The starting design was a nanobody directed at a DinB-like domain-containing protein from the Bacteroidota/Chlorobiota group.

Target sequence: MSNEKTKALIKTYQMARNLSNYYISKMEGIDIHKVYEVNGVQMNSAYWILAHLVWTEHFLIVEGIGGESMGIEWLNDFGFGSAPDKIRNKPPIEEVKQRFEDVHNRSMDILNKLTDEQMKEGNNIEANFGGSKDKFHVLMHAIRHEPMHIGQLSWILKANGVRLT

Starting nanobody, numbered sequentially along the chain: QVQLVESGGGLVQAGGSLRLSCAASGSDIFKYSMGWYRQAPGKQREVVATSLSPAFLDYADSVKGRFTISRDNDKNTVDLQMNNLKPEDTADYYCRARFLSATRRGLDYWGQGTQVTVSS

In silico complex, binder last:
Amino acid sequence: MSNEKTKALIKTYQMARNLSNYYISKMEGIDIHKVYEVNGVQMNSAYWILAHLVWTEHFLIVEGIGGESMGIEWLNDFGFGSAPDKIRNKPPIEEVKQRFEDVHNRSMDILNKLTDEQMKEGNNIEANFGGSKDKFHVLMHAIRHEPMHIGQLSWILKANGVRLT
Amino acid sequence: QVQLVESGGGLVQAGGSLRLSCAASGSDIFKYSMGWYRQAPGKQREVVATSLSPAFLDYADSVKGRFTISRDNDKNTVDLQMNNLKPEDTADYYCRARFLSATRRGLDYWGQGTQVTVSS
């Protein structure tokens, strides 16, 4: 039973997460709740970006691939289409950071047990990504989604004078 | 608790168009996968189109290219634009909200339906 495609995607995802962790480590000292405006349009805050990444990994990997839930109720406000101005329950940033790690650890446990054949099975969230409902396309979406938001975070960091390399 | 109210059904000639609308209240729809389902007389209810988000949509093969689902999270609505209607599209159409949960399984919410009849 082969798992070479799955391992390659896991490695790619881990590389994306390593870069995410670098940018997140640079958030110290900034106003993470500040909502920036461009031409009167409210943009995402650093806080929202991190919380949304926790939701997205949980939704895609834990639920979508694993068929599980970790029971983290506050995530429900940070899904698709959420925005900083619509959040009613904001857990402390230390809770969000802890869950960023917790959800990732569970996600890795789930993914590392799967074969390529299991990854061809349908996902558990009724989602079509890129023309397929298989678990491979869910993981490919996770791989592309996280860096997109980290790119947003990198702009916030630069606006706060944080040096990036 | 989410309440869903469909509108826009009716009688239309084959080849015509209708726009169905589902208005939600009681919760913000961004927390839900929204969908349109249909049930023709004597048949099982089937999925027509779903919207996980404004960007992630899915369609039954029988309606691809003819139907368009759209959602407006700010207005709390989900619409189904139905073009080039065929007699086999005749059915009761239902709006569904399925909770996008990090928690255990929530209840699905359904509207009461709106009738679409496509005449030859």
């Amino acid at each position: 039973m082969s798992n070479e495609k799955t391992k390659a995607l896991i490695k790619t995802y881990q590389m994306a997460r390593n870069l995410s962790n670098y940018y997140i480590s640079k958030m110290e000292g900034i106003d993470i709740h500040k909502v920036y405006e461009v031409n009167g349009v409210q943009m995402n805050s650093a806080y929202w970006i991190l919380a949304h990444l926790v939701w997205t990994e949980h939704f895609l990997i834990v639920e979508g691939i694993g068929g599980e839930s970790m029971g983290i109720e506050w995530l429900n406000d940070f899904g698709f289409g959420s925005a900083p101005d619509k959040i009613r329950n904001k857990p402390p940033i230390e809770e969000v950071k802890q869950r960023f790690e917790d959800v990732h650890n569970r996600s890795m446990d789930i993914l590392n047990k799967l074969t390529d054949e299991q990854m061809k099975e349908g996902n558990n969230i009724e989602a079509n990504f890129g023309g397929s409902k298989d678990k491979f396309h869910v993981l490919m979406h996770a791989i592309r989604h996280e860096p997109m938001h980290i790119g947003q975070l990198s702009w916030i960091l630069k606006a706060n004078g944080v040096r990036l390399t | 608790q989410v309440q869903l109210v469909e509108s826009g059904g009716g009688l239309v000639q084959a080849g015509g168009s209708l726009r169905l609308s589902c208005a939600a209240s009681g919760s913000d729809i961004f927390k839900y996968s929204m969908g349109w389902y249909r049930q023709a007389p004597g048949k099982q209810r089937e999925v027509v189109a779903t919207s996980l988000s404004p960007a992630f949509l899915d369609y039954a093969d029988s309606v691809k290219g003819r139907f368009t689902i759209s959602r407006d999270n700010d207005k709390n609505t989900v619409d189904l634009q139905m073009n080039n209607l065929k007699p086999e599209d005749t059915a009761d159409y239902y709006c569904r909200a399925r909770f996008l949960s990090a928690t255990r399984r929530g209840l699905d919410y359904w509207g009461q339906g709106t009738q679409v009849t496509v005449s030859s």

The nanobody sat across target loops and helices. Its L52 and F56 (CDR2) and L100 (CDR3) covered an aromatic patch formed by the target's F59, F80 and F129. Around this, binder K31, D58 and R96/R98 formed salt bridges with target D77, K133 and E126, respectively. All structures were computed, and every effect on binding was a judgement drawn from those models rather than a measurement. Each round changed the parent, the best design up to that point.

In round 1, K31Y appeared to leave the modelled binder far worse at binding. The CDR1 lysine's salt bridge to target D77 gave way to a hydrogen bond, with the ring resting against target N76. Losing the charge pair may have mattered in this parent.

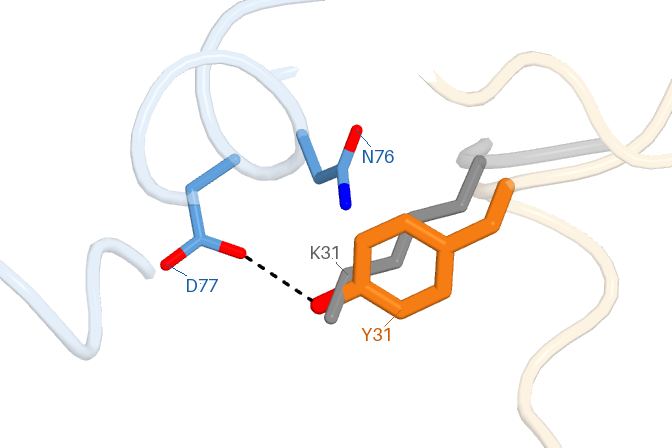
K31Y beside target N76 and D77, with the old side chain gray, the new one orange and target residues blue. Throughout, dashed lines are the polar contacts of just the one model drawn; a bond that most other predictions lack is treated as absent in the text.

In round 2, the L52R variant was a far worse predicted binder than the parent. Leucine had lain against target F59, F80, A127 and F129, a nonpolar setting probably ill suited to a charge. The variant could not be placed reliably.

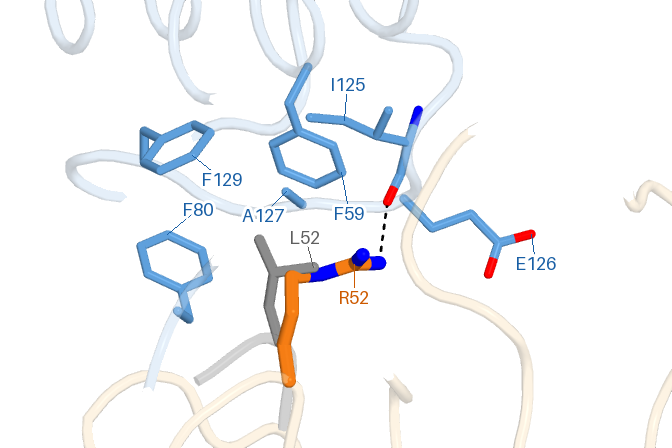
L52R among target F59, F80, A127 and F129.

In round 3, L52F/D58G/L100Y was predicted to be highly detrimental, and the pose became uncertain. It enlarged both leucines facing target F59 and removed the aspartate that held target N128 and K133. Crowding or lost polar bonds could each have been responsible.

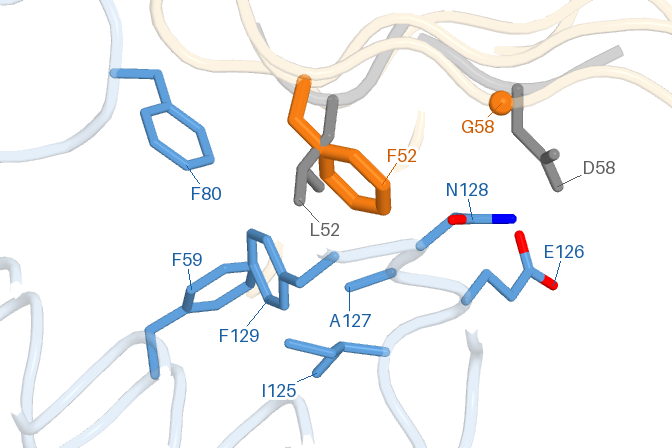
L52F and D58G near target F59, F80, N128 and K133's neighbour F129.

In round 4, the F56H variant performed on par with the parent in the model and was not adopted. Histidine still met target F129 but lost F80 and H141, suggesting that this position tolerated a smaller, more polar ring.

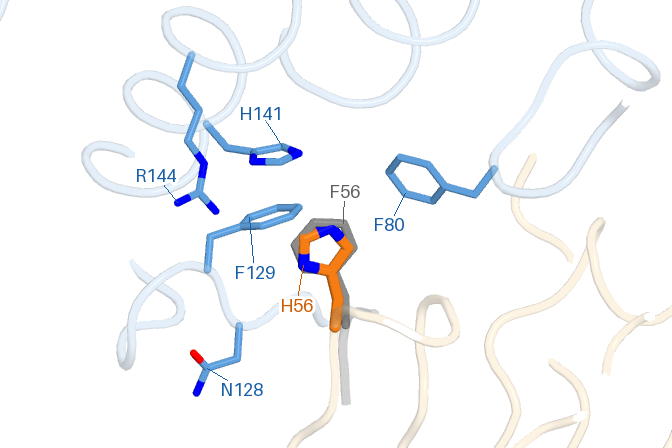
F56H with target F80, F129 and H141.

In round 5, K31Y/A55L/A102L appeared to leave the binder far better at binding in the model, and became the parent. In CDR3, L102 kept alanine's backbone hydrogen bond to target E63, gave up those to S69 and N76, and lay against E63 and G67. Binder S101 and R105 gained hydrogen bonds to target E63 and the G67 backbone. Y31 again met target N76 and D77, while L55 made no lasting contact. Since K31Y alone had fared badly, a reseated CDR3 was a plausible explanation, though no single change could be credited.

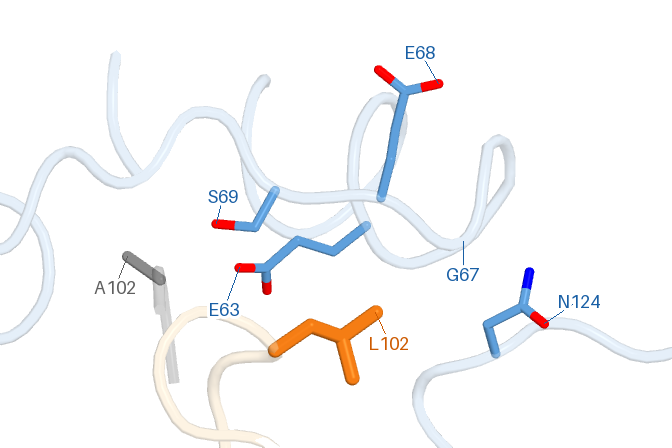
A102L near target E63, G67 and S69, with the old binder laid onto the new pose.

In round 6, the D58H variant was a far worse predicted binder, with no dependable pose. Histidine could not reproduce the CDR2 aspartate's salt bridge to target K133, and may also have disturbed its hydrogen bond to N128.

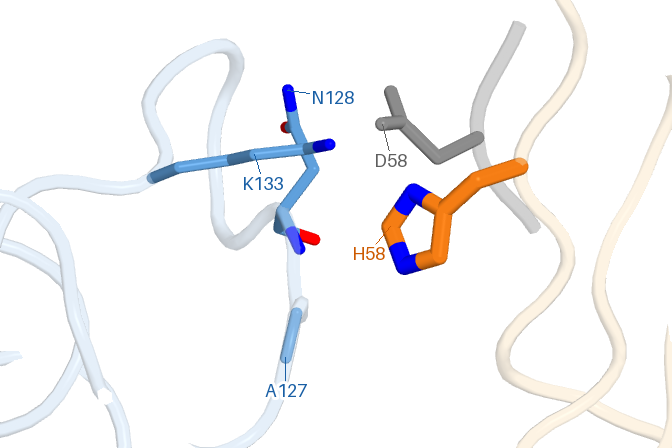
D58H beside target N128 and K133.

In round 7, Y31H/L52V/L102V was predicted to be strongly detrimental. It shrank the side chains touching target N76/D77, A127 and E63/G67, respectively. Shorter reach may have loosened the fit, but the pose was too uncertain to tell.

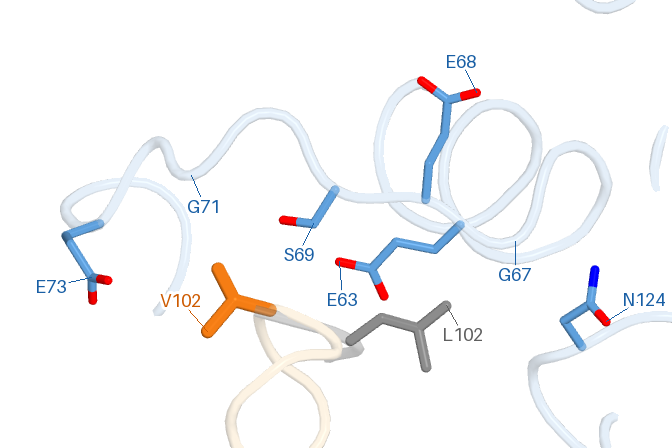
L102V near target E63, G67 and N124.

In round 8, the Y31T variant performed far worse than the parent in the model and lacked a credible placement. Threonine retained a hydroxyl, but was probably too short to cover target N76 and bond to D77 as tyrosine had.

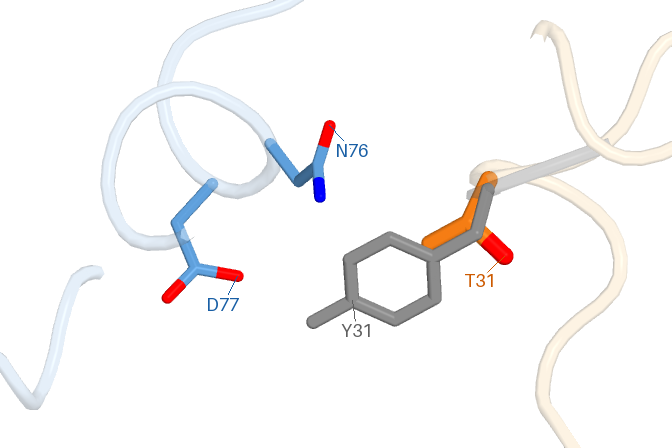
Y31T near target N76 and D77, with the variant laid onto the earlier design's pose.

In round 9, F99Y/L102F/T103S appeared to leave the modelled binder worse at binding. Y99 added a hydrogen bond to target N76, F102 extended to E68 and N124, and position 103 switched its hydrogen bond from N76 to E73. However, binder L100 left target F80 and R105 released the G67 backbone. The added contacts brought no net benefit.

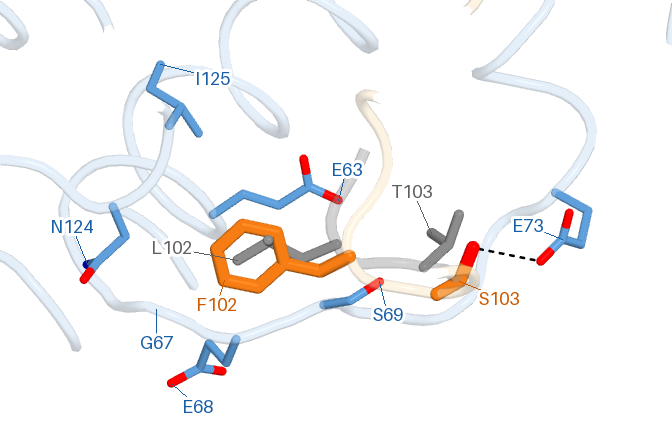
L102F and T103S with target E63, G67, E68, E73 and N124.

In round 10, the L102H variant was a far worse predicted binder. Histidine only grazed target E63, E73 and N76, losing leucine's backbone bond to E63 and its fit against G67. The polar ring seemed to unseat the CDR3 tip.

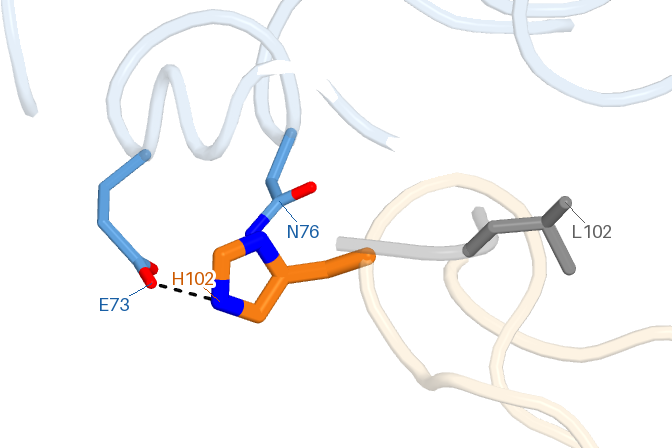
L102H near target E73 and N76, with the old binder laid onto the new pose.

In round 11, F56L/S101R/T103S was predicted to be very detrimental. L56 kept target F80 and F129 but lost H141, R101 formed a salt bridge with E63, and S103 made only glancing contact. Binder R98, F99 and L100 each lost a contact, perhaps because the bulky arginine displaced their loop.

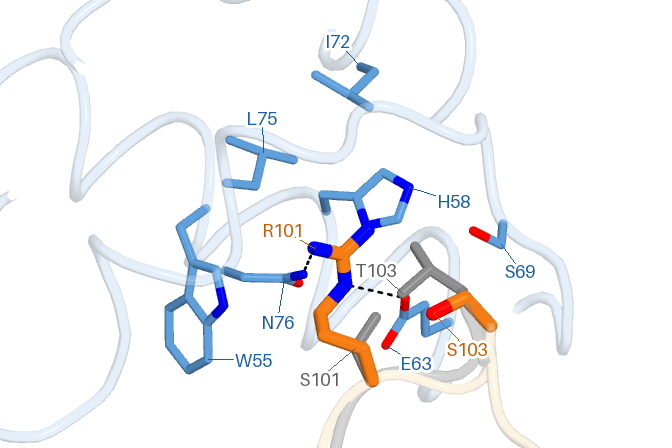
S101R and T103S near target E63, S69 and N76.

In round 12, the L100F variant performed far worse than the parent in the model, and its position was unresolved. Leucine had fitted against target F59 and F80, where a rigid ring may have been too large.

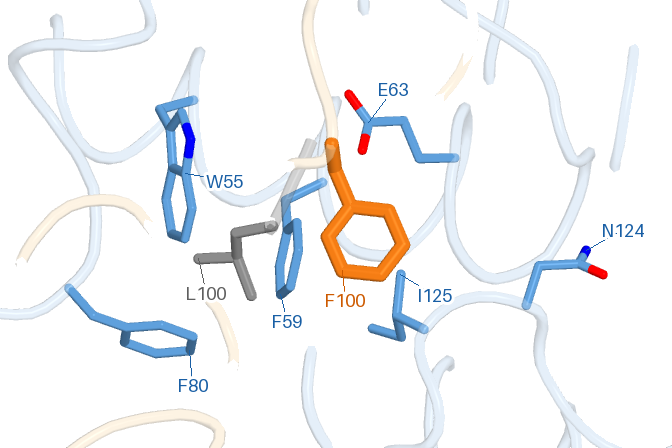
L100F beside target F59 and F80.

In round 13, T103S appeared to leave the modelled binder better at binding, and was carried forward. Threonine's hydrogen bond to target N76 disappeared, and serine merely brushed E63, S69 and E73. The contacts did not explain the gain, though it suggested that the companion changes had caused the losses in rounds 9 and 11.

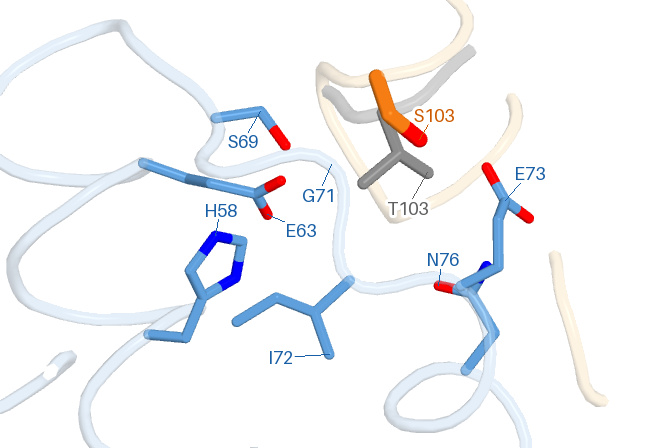
T103S among target E63, S69, E73 and N76.

In round 14, the R98Y/L100M/L102N variant was a far worse predicted binder and had no trustworthy pose. It removed the arginine that paired with target E126 and bonded to the I125 backbone, along with the leucines against F59 and E63/G67. Their separate costs could not be distinguished.

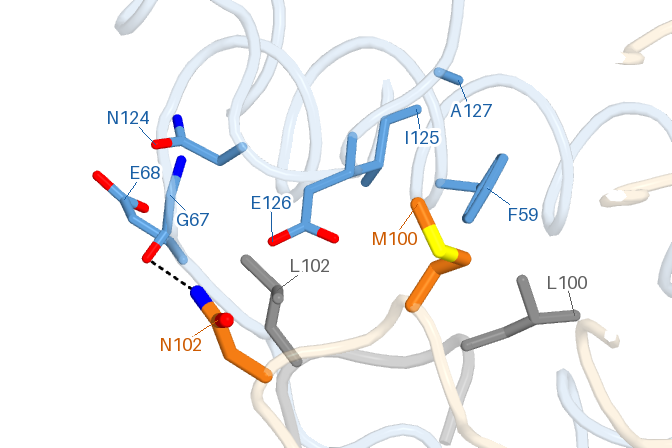
L102N and L100M near target F59, G67 and N124.

In round 15, S33T was predicted to be neutral for binding, and the parent was retained. Serine had made no persistent contact, and threonine only skimmed target E126. Binder R96 lost its salt bridge to E126 and R98 its bond to the I125 backbone, apparently at little cost.

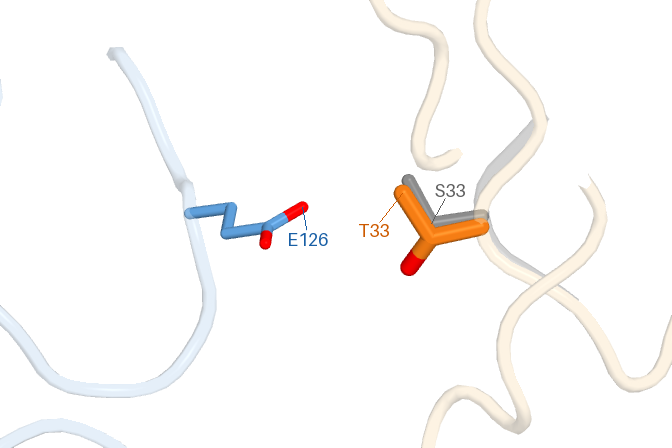
S33T beside target E126.

In round 16, the Y31F/L52N/S101N variant performed far worse in the model, with no settled placement. It removed the hydroxyls that bonded to target D77 and E63 and put a polar amide where leucine had met F80 and A127. Any of these could have hurt.

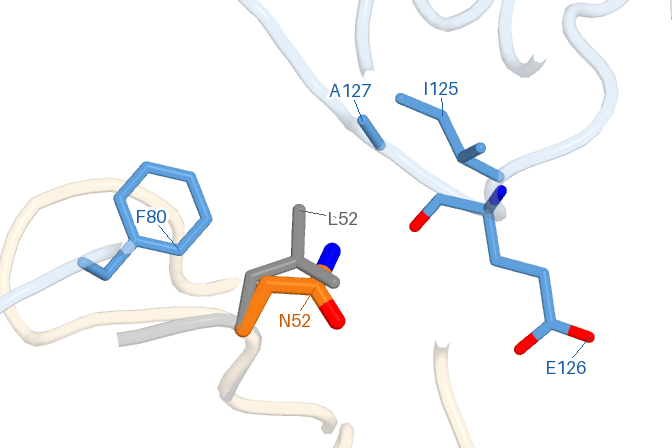
L52N near target F80 and A127, with the variant laid onto the earlier design's pose.

In round 17, D108K appeared to leave the modelled binder better at binding, and became the parent. Neither side chain at this CDR3 position held steady contact with the target. Binder S33 gained a hydrogen bond to target E126, while R98 lost its bond to the I125 backbone. Reversing the charge may have suited the largely acidic site or altered the loop's shape.

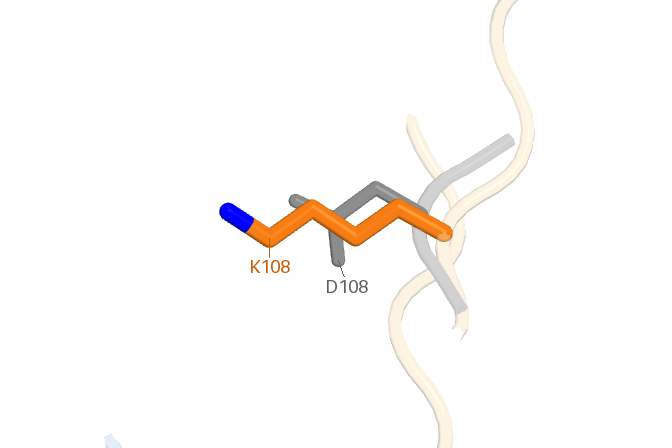
D108K, with no target residue close enough to be drawn.

In round 18, the Y31K/L102I/S103E variant was a far worse predicted binder. K31 regained the salt bridge to target D77 but lay near the like-charged R88. I102 preserved leucine's contacts, and E103 bonded to target S69, bringing a negative charge into an acidic neighbourhood. Binder S101 lost its bond to E63, and F30 and F99 lost packing. Charge repulsion was one possible cause.

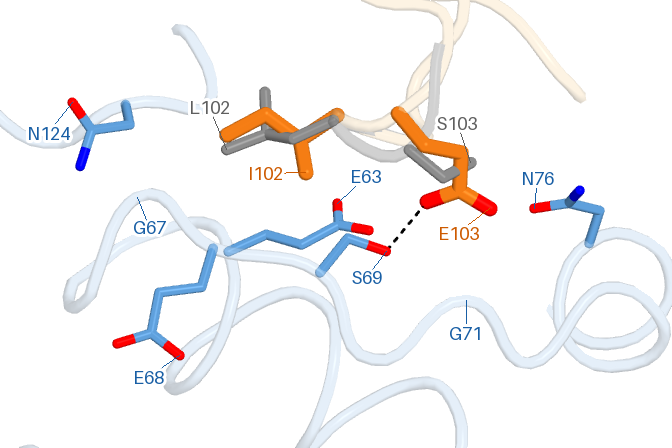
L102I and S103E with target E63, G67 and S69.

The best design overall came from round 17. It carried K31Y/A55L/A102L/T103S/D108K, had a confidently modelled interface and was predicted to bind far better than the start.

Final sequence: QVQLVESGGGLVQAGGSLRLSCAASGSDIFYYSMGWYRQAPGKQREVVATSLSPLFLDYADSVKGRFTISRDNDKNTVDLQMNNLKPEDTADYYCRARFLSLSRRGLKYWGQGTQVTVSS

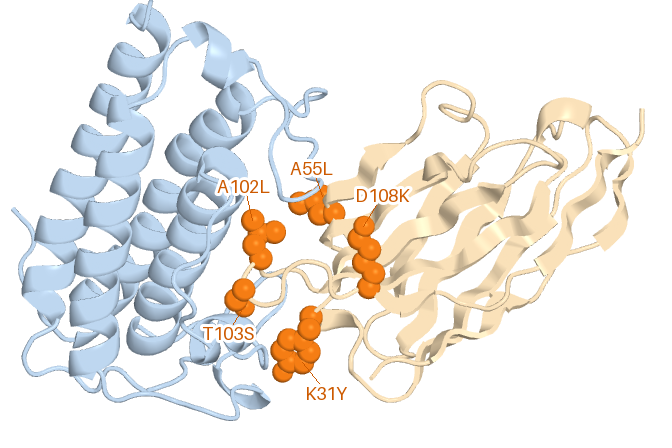
The final complex, with the target pale blue, the binder pale orange and side chains differing from the start as orange spheres.

For this target, the predictions favored leucines at binder positions 52 and 100 against the F59/F80 patch, with phenylalanine or histidine at 56 on F129. Around that core, they favored aspartate at 58 for target N128 and K133, and retained arginine at 98 for E126 and F30 along the G79–S82 loop. The best CDR3 combined serine at 101 and leucine at 102 against target E63 and G67 with a small serine at 103 and lysine at 108. Tyrosine at 31 suited target N76 and D77, but only in the company of the other round 5 changes. The predictions argued against charge at 52, an aromatic ring at 100, histidine at 58 or 102 and threonine at 31, and cautioned that an added hydrogen bond or salt bridge need not help when neighbouring contacts are lost.